Designing an antibody Fv against a CsbD-like protein

The target is the CsbD-like domain-containing protein from Ferrovibrio.

Target sequence: MPSWDRIEGNWKQFTGKVQERWGELTNDDLDIIAGRREQLVGKIQERYGIVTDQAERQVAAWMNDLVDADSRARPKPSKH

Starting Fv, with its heavy and light chains each numbered sequentially: VH: QVQLQESGPGLVKPSQTLSLTCSFSGFSLSLDVLGIGWIRQPSGKGLEWLAYIFGFGHKRYNPSLKSRLTISKDTSKNQVSLKITSVTAADTAVYFCARRRRRAFDYWGQGTLVTVSS VL: DIQMTQSTSSLSASVGDRVTITCRASQRIKNGLAWYQQKPGKAVKLLIYYASRLQSGVPSRFSGSGSGTDYTLTISSLQQEDFATYFCQQTWSITPTFGQGTKLEIK

Predicted structure:
Amino acid sequence: MPSWDRIEGNWKQFTGKVQERWGELTNDDLDIIAGRREQLVGKIQERYGIVTDQAERQVAAWMNDLVDADSRARPKPSKH
Amino acid sequence: QVQLQESGPGLVKPSQTLSLTCSFSGFSLSLDVLGIGWIRQPSGKGLEWLAYIFGFGHKRYNPSLKSRLTISKDTSKNQVSLKITSVTAADTAVYFCARRRRRAFDYWGQGTLVTVSS
Amino acid sequence: DIQMTQSTSSLSASVGDRVTITCRASQRIKNGLAWYQQKPGKAVKLLIYYASRLQSGVPSRFSGSGSGTDYTLTISSLQQEDFATYFCQQTWSITPTFGQGTKLEIK
């Protein structure tokens, strides 16, 4: 499962990926967010003018993409 | 490669509605972080932002022109349209569409001249 | 609306010169600034975003700096192809606004 605690604890390392995904966020927005999920959702809503459910789904999808990108190529399917 | 191309009527009579189309390629607008904006430039003058729209359908308008502007997208055709109602000679300009990314406009079309004249 | 002012409307320079173009915002914009190049009959080109970040494909002789309300575009060694009009744009608010432009001419 994705871990938001890891993102929050390492926020400076993730700000570039966040801003690449949501380029409407300013550097000041990233400072205010400070790795807190609810703040990220709120700033996405503010900057893009979208509802909470949509912003939450975007954050969830981004988190899943981070987990997939961290995974190395899986071994080929087993021939059991 | 990213490309944008404006198309418009060339000449429009006062009080009519100006309709512009931006056709683009090399990127997609559907659920992307990218947007399309419209900017105009009267002859010998600076740039004036009109509107932008994102793949999620969120749109913004220049407040001084908002009552006269409508921006829309057709994601299946890779097109964004702008309408400006009740045009006057002050609407004579070169109209550009441009891709919005990182709050800037990173790729622009060549522009299309629209003249409002009787 | 945030007004952007380019106090110099025209600037003359020679190939090889170091050129500085300035832009001032009516309020603080925390590095939310972009620079553009426009030549007649050509598409506008983004040079700098986030005040100092170079757009891909833009020569390294272009650089941006500044903070608060005052921002500059610098061309370290002017080339023949750099004669153009340059615009700043604040990217701080959701309502983009542009400076009036500075035309860079051959002297």

All structures and effects on binding here are a prediction model's plausible guesses, not measurements.

Q: The starting Fv has no reliable placement on the target, so heavy Arg103 in CDR-H3 and light Lys30 in CDR-L1 have no assignable contacts. Is a mutant with heavy R103Y and light K30W predicted to outperform it at binding?

A: No, it is predicted to underperform, and the starting design remains the running best. The mutant cannot be placed reliably either, so contacts do not explain the result.

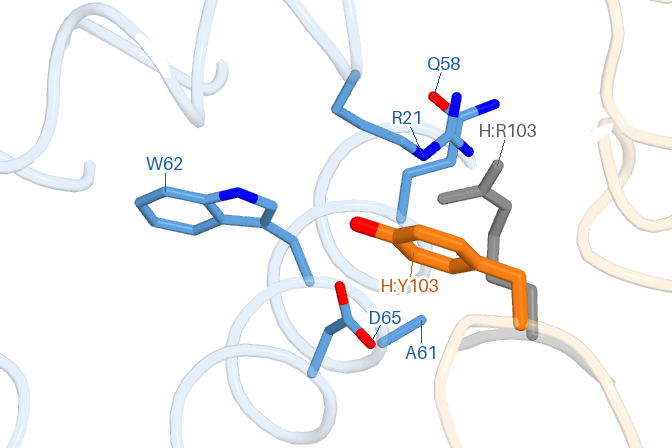
Heavy R103Y, with the old binder overlaid on the new pose, showing the old side chain in gray, the new in orange, and target Arg21, Gln58, Ala61, Trp62 and Asp65 in blue. Each close-up shows one of several predicted models, with close polar atoms joined by dashes; some don't hold up in repeat predictions, and the text doesn't count them.

Q: Is heavy R103H alone, which puts a shorter, mostly neutral ring at the same position, expected to enhance or reduce affinity?

A: It is expected to reduce affinity, so heavy Arg103 stays. The pose is still uncertain, though the result suggests that arginine's charge or reach is useful here.

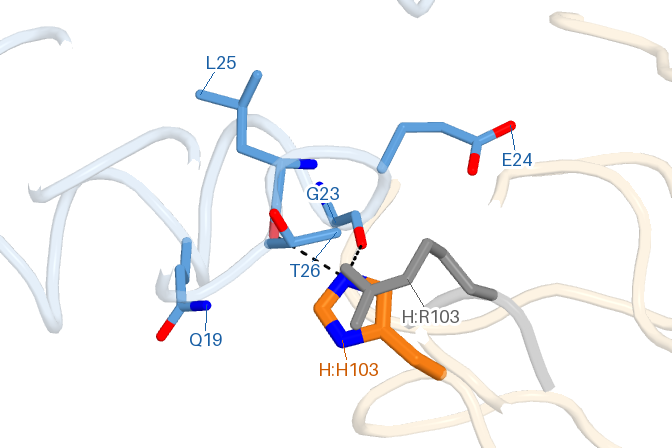
Heavy R103H with target Gln19, Gly23, Glu24, Leu25 and Thr26.

Q: Light Ile94 is a hydrophobic CDR-L3 residue, also without assignable contacts. In the model, does light I94D tighten or loosen the complex?

A: It tightens the modelled complex and becomes the running best. The Fv now has a credible pose, in which light Asp94 forms a salt bridge with target Arg47. This charge pairing, impossible for isoleucine, probably helps anchor the binder.

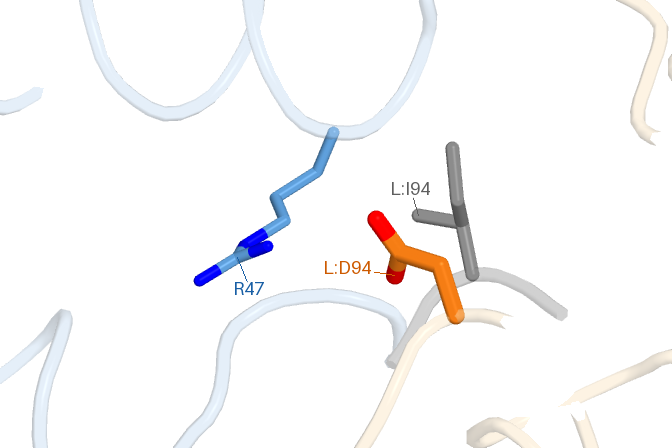
Light I94D with target Arg47.

Q: Light Trp92, also in CDR-L3, only grazes target Thr26 and Asp28. Is the light W92S mutant predicted to outperform the running best?

A: Yes, it is predicted to bind better and is carried forward. Light Ser92 just brushes target Thr26, while light Lys30 gains a salt bridge with target Asp31. Removing a bulky, little-used ring may let the light chain settle closer to this acidic patch.

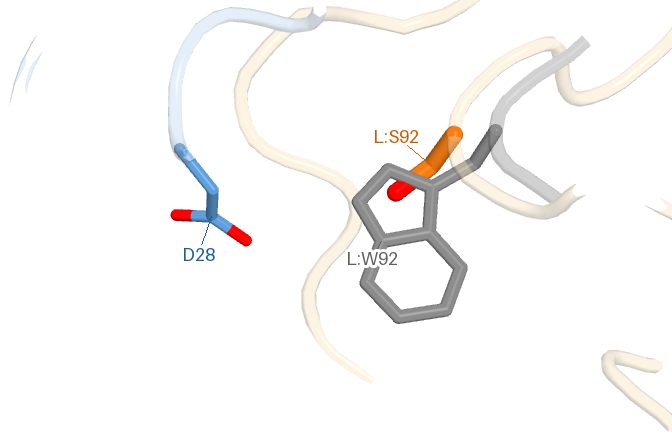
Light W92S with target Asp28.

Q: In CDR-H2, heavy Phe54 rests against target Glu24, and heavy Phe56 against target Ile50 and Gln54. Are heavy F54L and F56L together expected to enhance or reduce affinity?

A: They are expected to enhance it, and both join the running best. Heavy Leu54 contacts target Tyr48 as well as Glu24, while heavy Leu56 keeps only target Ile50. The backbone of heavy Arg103 loses a hydrogen bond to target Glu24. Smaller hydrophobic side chains may fit this surface better, but neither substitution can be credited alone.

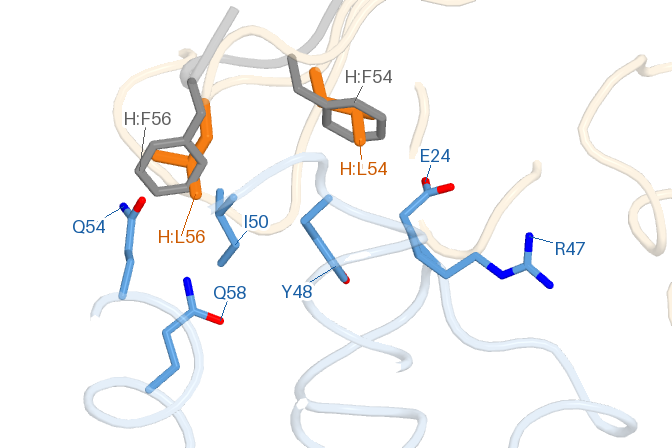
Heavy F54L and F56L with target Glu24, Arg47, Tyr48, Ile50, Gln54 and Gln58.

Q: Heavy Val33 in CDR-H1 lightly touches target Arg21, and heavy Leu56 lies against target Ile50. In the model, do heavy V33Q and L56F tighten or loosen the complex?

A: Neither; modelled binding is about the same, and the pair is not kept. Heavy Gln33 skims target Arg21, Trp22 and Tyr48, and heavy Phe56 regains target Gln54 alongside Ile50. Heavy position 56 may accept either hydrophobic residue, unless the two substitutions offset each other.

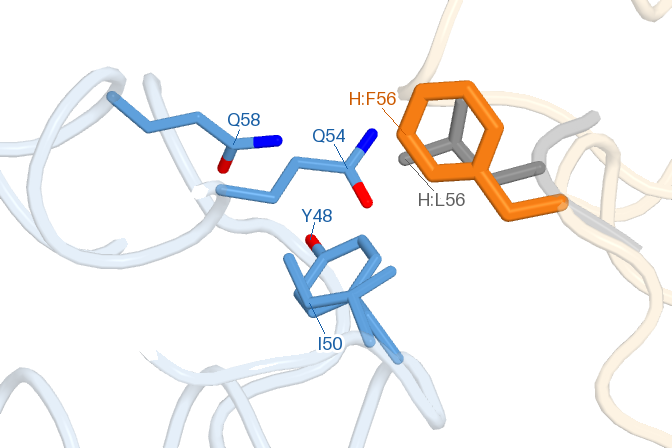
Heavy L56F with target Tyr48, Ile50, Gln54 and Gln58.

Q: In CDR-H3, heavy Arg102 forms a salt bridge with target Glu20. Heavy Arg103 lies against target Glu24 and Thr26, pairing with the glutamate's charge and hydrogen-bonding to its backbone, close to the like charge of target Arg47. Is a mutant with heavy R102H and R103Q predicted to outperform the running best?

A: No, it is predicted to underperform by a wide margin, so both arginines stay. Heavy His102 only grazes target Gln19, Glu20 and Gly23. Heavy Gln103 still contacts target Glu24 and Thr26 and hydrogen-bonds to the target backbone at Gly23 and Leu25. Both arginine salt bridges vanish, along with the bridge from light Lys30 to target Asp28 and the hydrogen bond from light Tyr50 to the backbone of target Gly23. Neutral polar groups seem a poor replacement for positive charge on this acidic stretch.

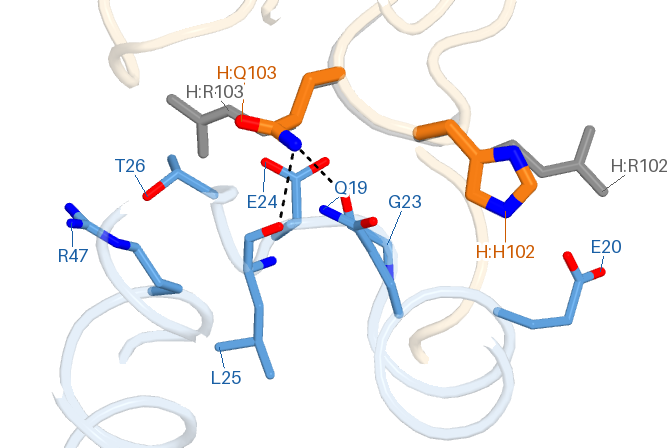
Heavy R102H and R103Q with target residues including Glu20, Gly23, Glu24, Leu25 and Thr26.

Q: Heavy Leu34 in CDR-H1 makes no consistent contact with the target. Is heavy L34F expected to enhance or reduce affinity?

A: It is expected to do neither, and the running best stands. Heavy Phe34 finds no lasting partner either, which probably explains why the larger side chain adds nothing.

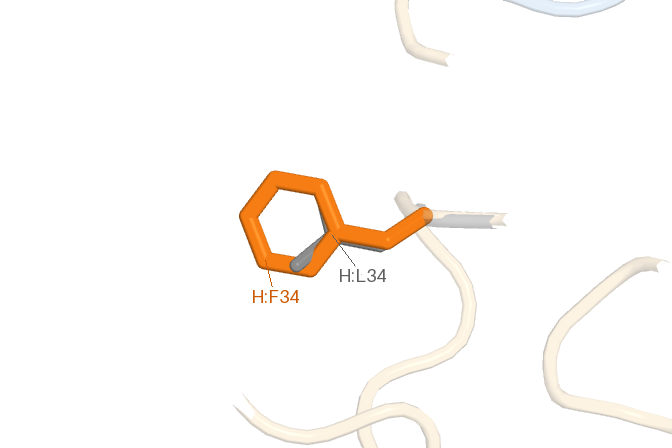
Heavy L34F, with no target residue near enough to draw.

Q: Heavy R102E reverses the charge of the residue paired with target Glu20. In the model, does it tighten or loosen the complex?

A: It greatly loosens the modelled complex and is dropped. Heavy Glu102 hydrogen-bonds to target Asn27 instead, and light Tyr50 loses its bond to the backbone of target Gly23. The acidic surface probably repels the new carboxylate, disturbing the fit beyond one residue.

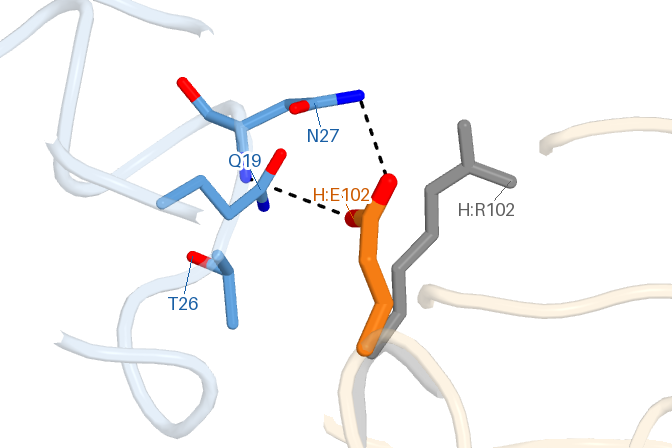
Heavy R102E with target Gln19, Thr26 and Asn27, the old binder overlaid on the new pose.

Q: Light Asn31 in CDR-L1 makes glancing contact with target Asn27. Is the light N31Y mutant predicted to outperform the running best?

A: No, they are predicted to perform alike, so the asparagine stays. Light Tyr31 also merely brushes target Asn27, apparently finding little surface for its ring. Light Lys30 loses its salt bridge with target Asp28 at no evident net cost.

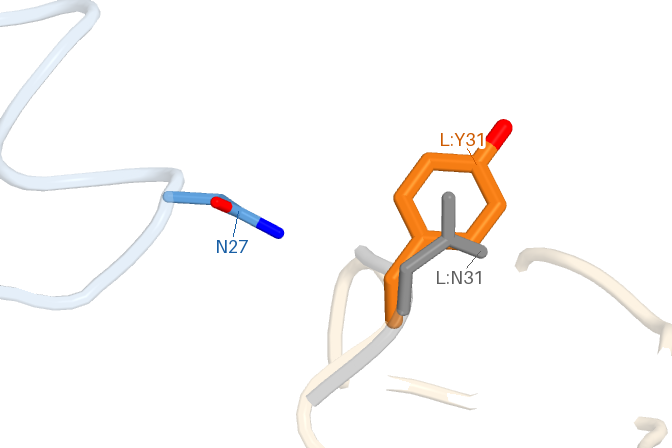
Light N31Y with target Asn27.

Q: Heavy Leu54 sits against target Glu24 and Tyr48. Is heavy L54Y expected to enhance or reduce affinity?

A: It is expected to reduce affinity sharply, and leucine is retained. Heavy Tyr54 contacts and hydrogen-bonds to target Glu24 but, like the original phenylalanine, does not pack against target Tyr48. Leucine's branched shape probably suits this spot better than a ring, and the new bond may not repay the cost of stripping water from its partners.

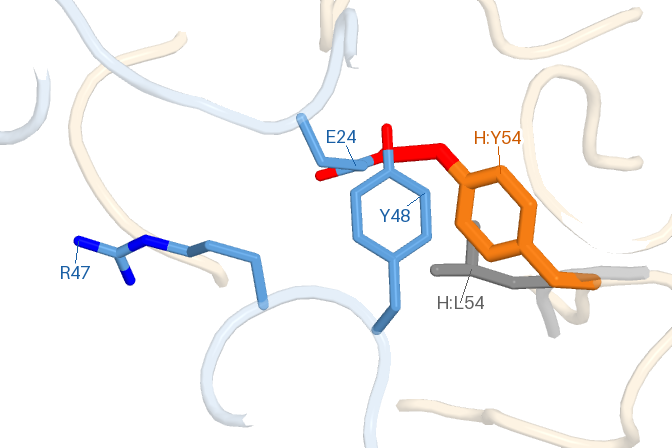
Heavy L54Y with target Glu24, Arg47 and Tyr48.

Q: Heavy R103G removes a side chain that engages target Glu24 and Thr26 and lies near positively charged target Arg47. In the model, does it tighten or loosen the complex?

A: It loosens the modelled complex and is not kept. Heavy Gly103 scarcely reaches target Gly23 and Glu24, and light Tyr50 again loses its hydrogen bond to target Gly23. The arginine's bonding and packing apparently outweigh any repulsion from target Arg47.

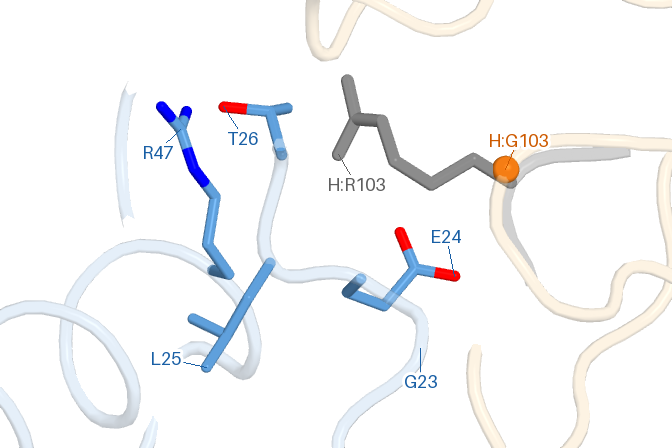
Heavy R103G with target Gly23, Glu24, Leu25, Thr26 and Arg47.

Q: Heavy Arg102 pairs with target Glu20, while light Ser92 grazes target Thr26. Is a mutant combining heavy R102E with light S92R predicted to outperform the running best?

A: No, it is predicted to bind far worse and is discarded. Heavy Glu102 has no stable partner, and light Arg92 brings positive charge near target Arg47. Heavy Asp32 and light Tyr50 lose their hydrogen bonds to target Gln58 and Gly23 respectively, and heavy Leu56 comes away from target Ile50. Heavy R102E is already very costly alone, so the share due to light S92R is unclear.

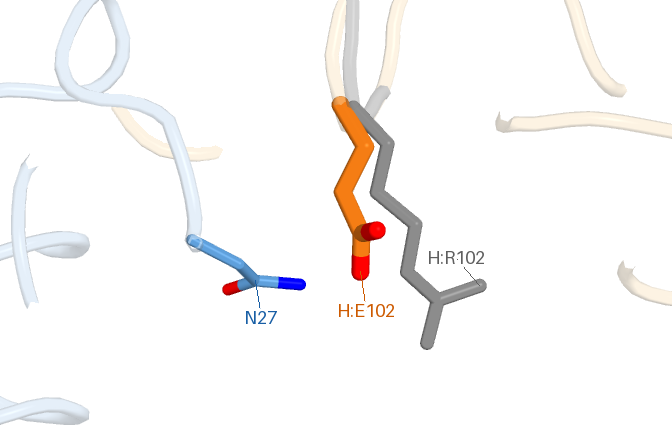
Heavy R102E with target Asn27, the old binder overlaid on the new pose.

Q: Heavy Leu31 in CDR-H1 has no persistent target contact. Is heavy L31G expected to enhance or reduce affinity?

A: It is expected to do neither, leaving the running best unchanged. Heavy Gly31 is likewise unengaged. Heavy Arg102 loses its salt bridge with target Glu20, which suggests that its charge near the acidic patch matters more than that exact pairing.

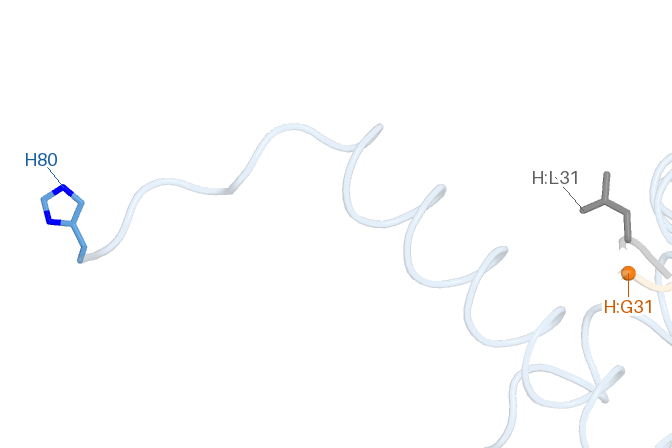
Heavy L31G with target His80.

Q: Heavy Arg100 in CDR-H3 forms a salt bridge with target Glu24. In the model, does heavy R100Y tighten or loosen the complex?

A: It loosens the modelled complex greatly, so the arginine stays. Heavy Tyr100 lies against target Glu24 and hydrogen-bonds to it, but a neutral hydroxyl probably cannot replace the attraction between opposite charges.

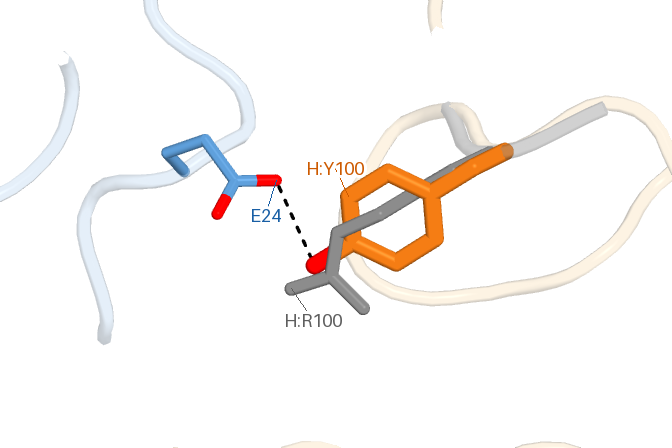
Heavy R100Y with target Glu24.

The best design overall carries heavy F54L and F56L with light W92S and I94D. It is predicted to bind far better than the starting Fv, with moderate confidence in the modelled interface.

Final sequence: VH: QVQLQESGPGLVKPSQTLSLTCSFSGFSLSLDVLGIGWIRQPSGKGLEWLAYILGLGHKRYNPSLKSRLTISKDTSKNQVSLKITSVTAADTAVYFCARRRRRAFDYWGQGTLVTVSS VL: DIQMTQSTSSLSASVGDRVTITCRASQRIKNGLAWYQQKPGKAVKLLIYYASRLQSGVPSRFSGSGSGTDYTLTISSLQQEDFATYFCQQTSSDTPTFGQGTKLEIK

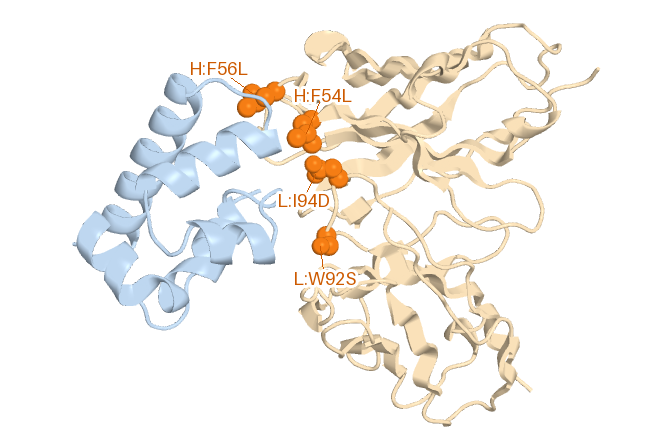
The whole final complex, with the target in pale blue, the binder in pale orange, and side chains that differ from the start as orange spheres.

The predictions favor a binder that meets this target's acidic stretch with positive charge. Heavy Arg100 and Arg103 converge on target Glu24, and heavy Arg102 faces target Glu20. Target Arg47 calls for the opposite charge, supplied by light Asp94, with small serine preferred to tryptophan at light position 92. In CDR-H2, the model favors leucine at heavy position 54, against target Glu24 and Tyr48, while leucine or perhaps phenylalanine serves at heavy position 56, against target Ile50.

Other modelled contacts surround these, though their binder residues are not tested individually. Light Lys30 pairs with target Asp28 and Asp31, and light Tyr50 meets target Gln19 and Gly23. Heavy Asp32 bonds to target Arg21 and Gln58, and heavy His58 rests on target Tyr48 and Gly49.

The predictions argue against neutralizing or reversing these CDR-H3 charges and against tyrosine at heavy position 54, even when a new hydrogen bond results. They show little to gain from resizing side chains that hardly meet the target, as at heavy positions 31 and 34 or light position 31.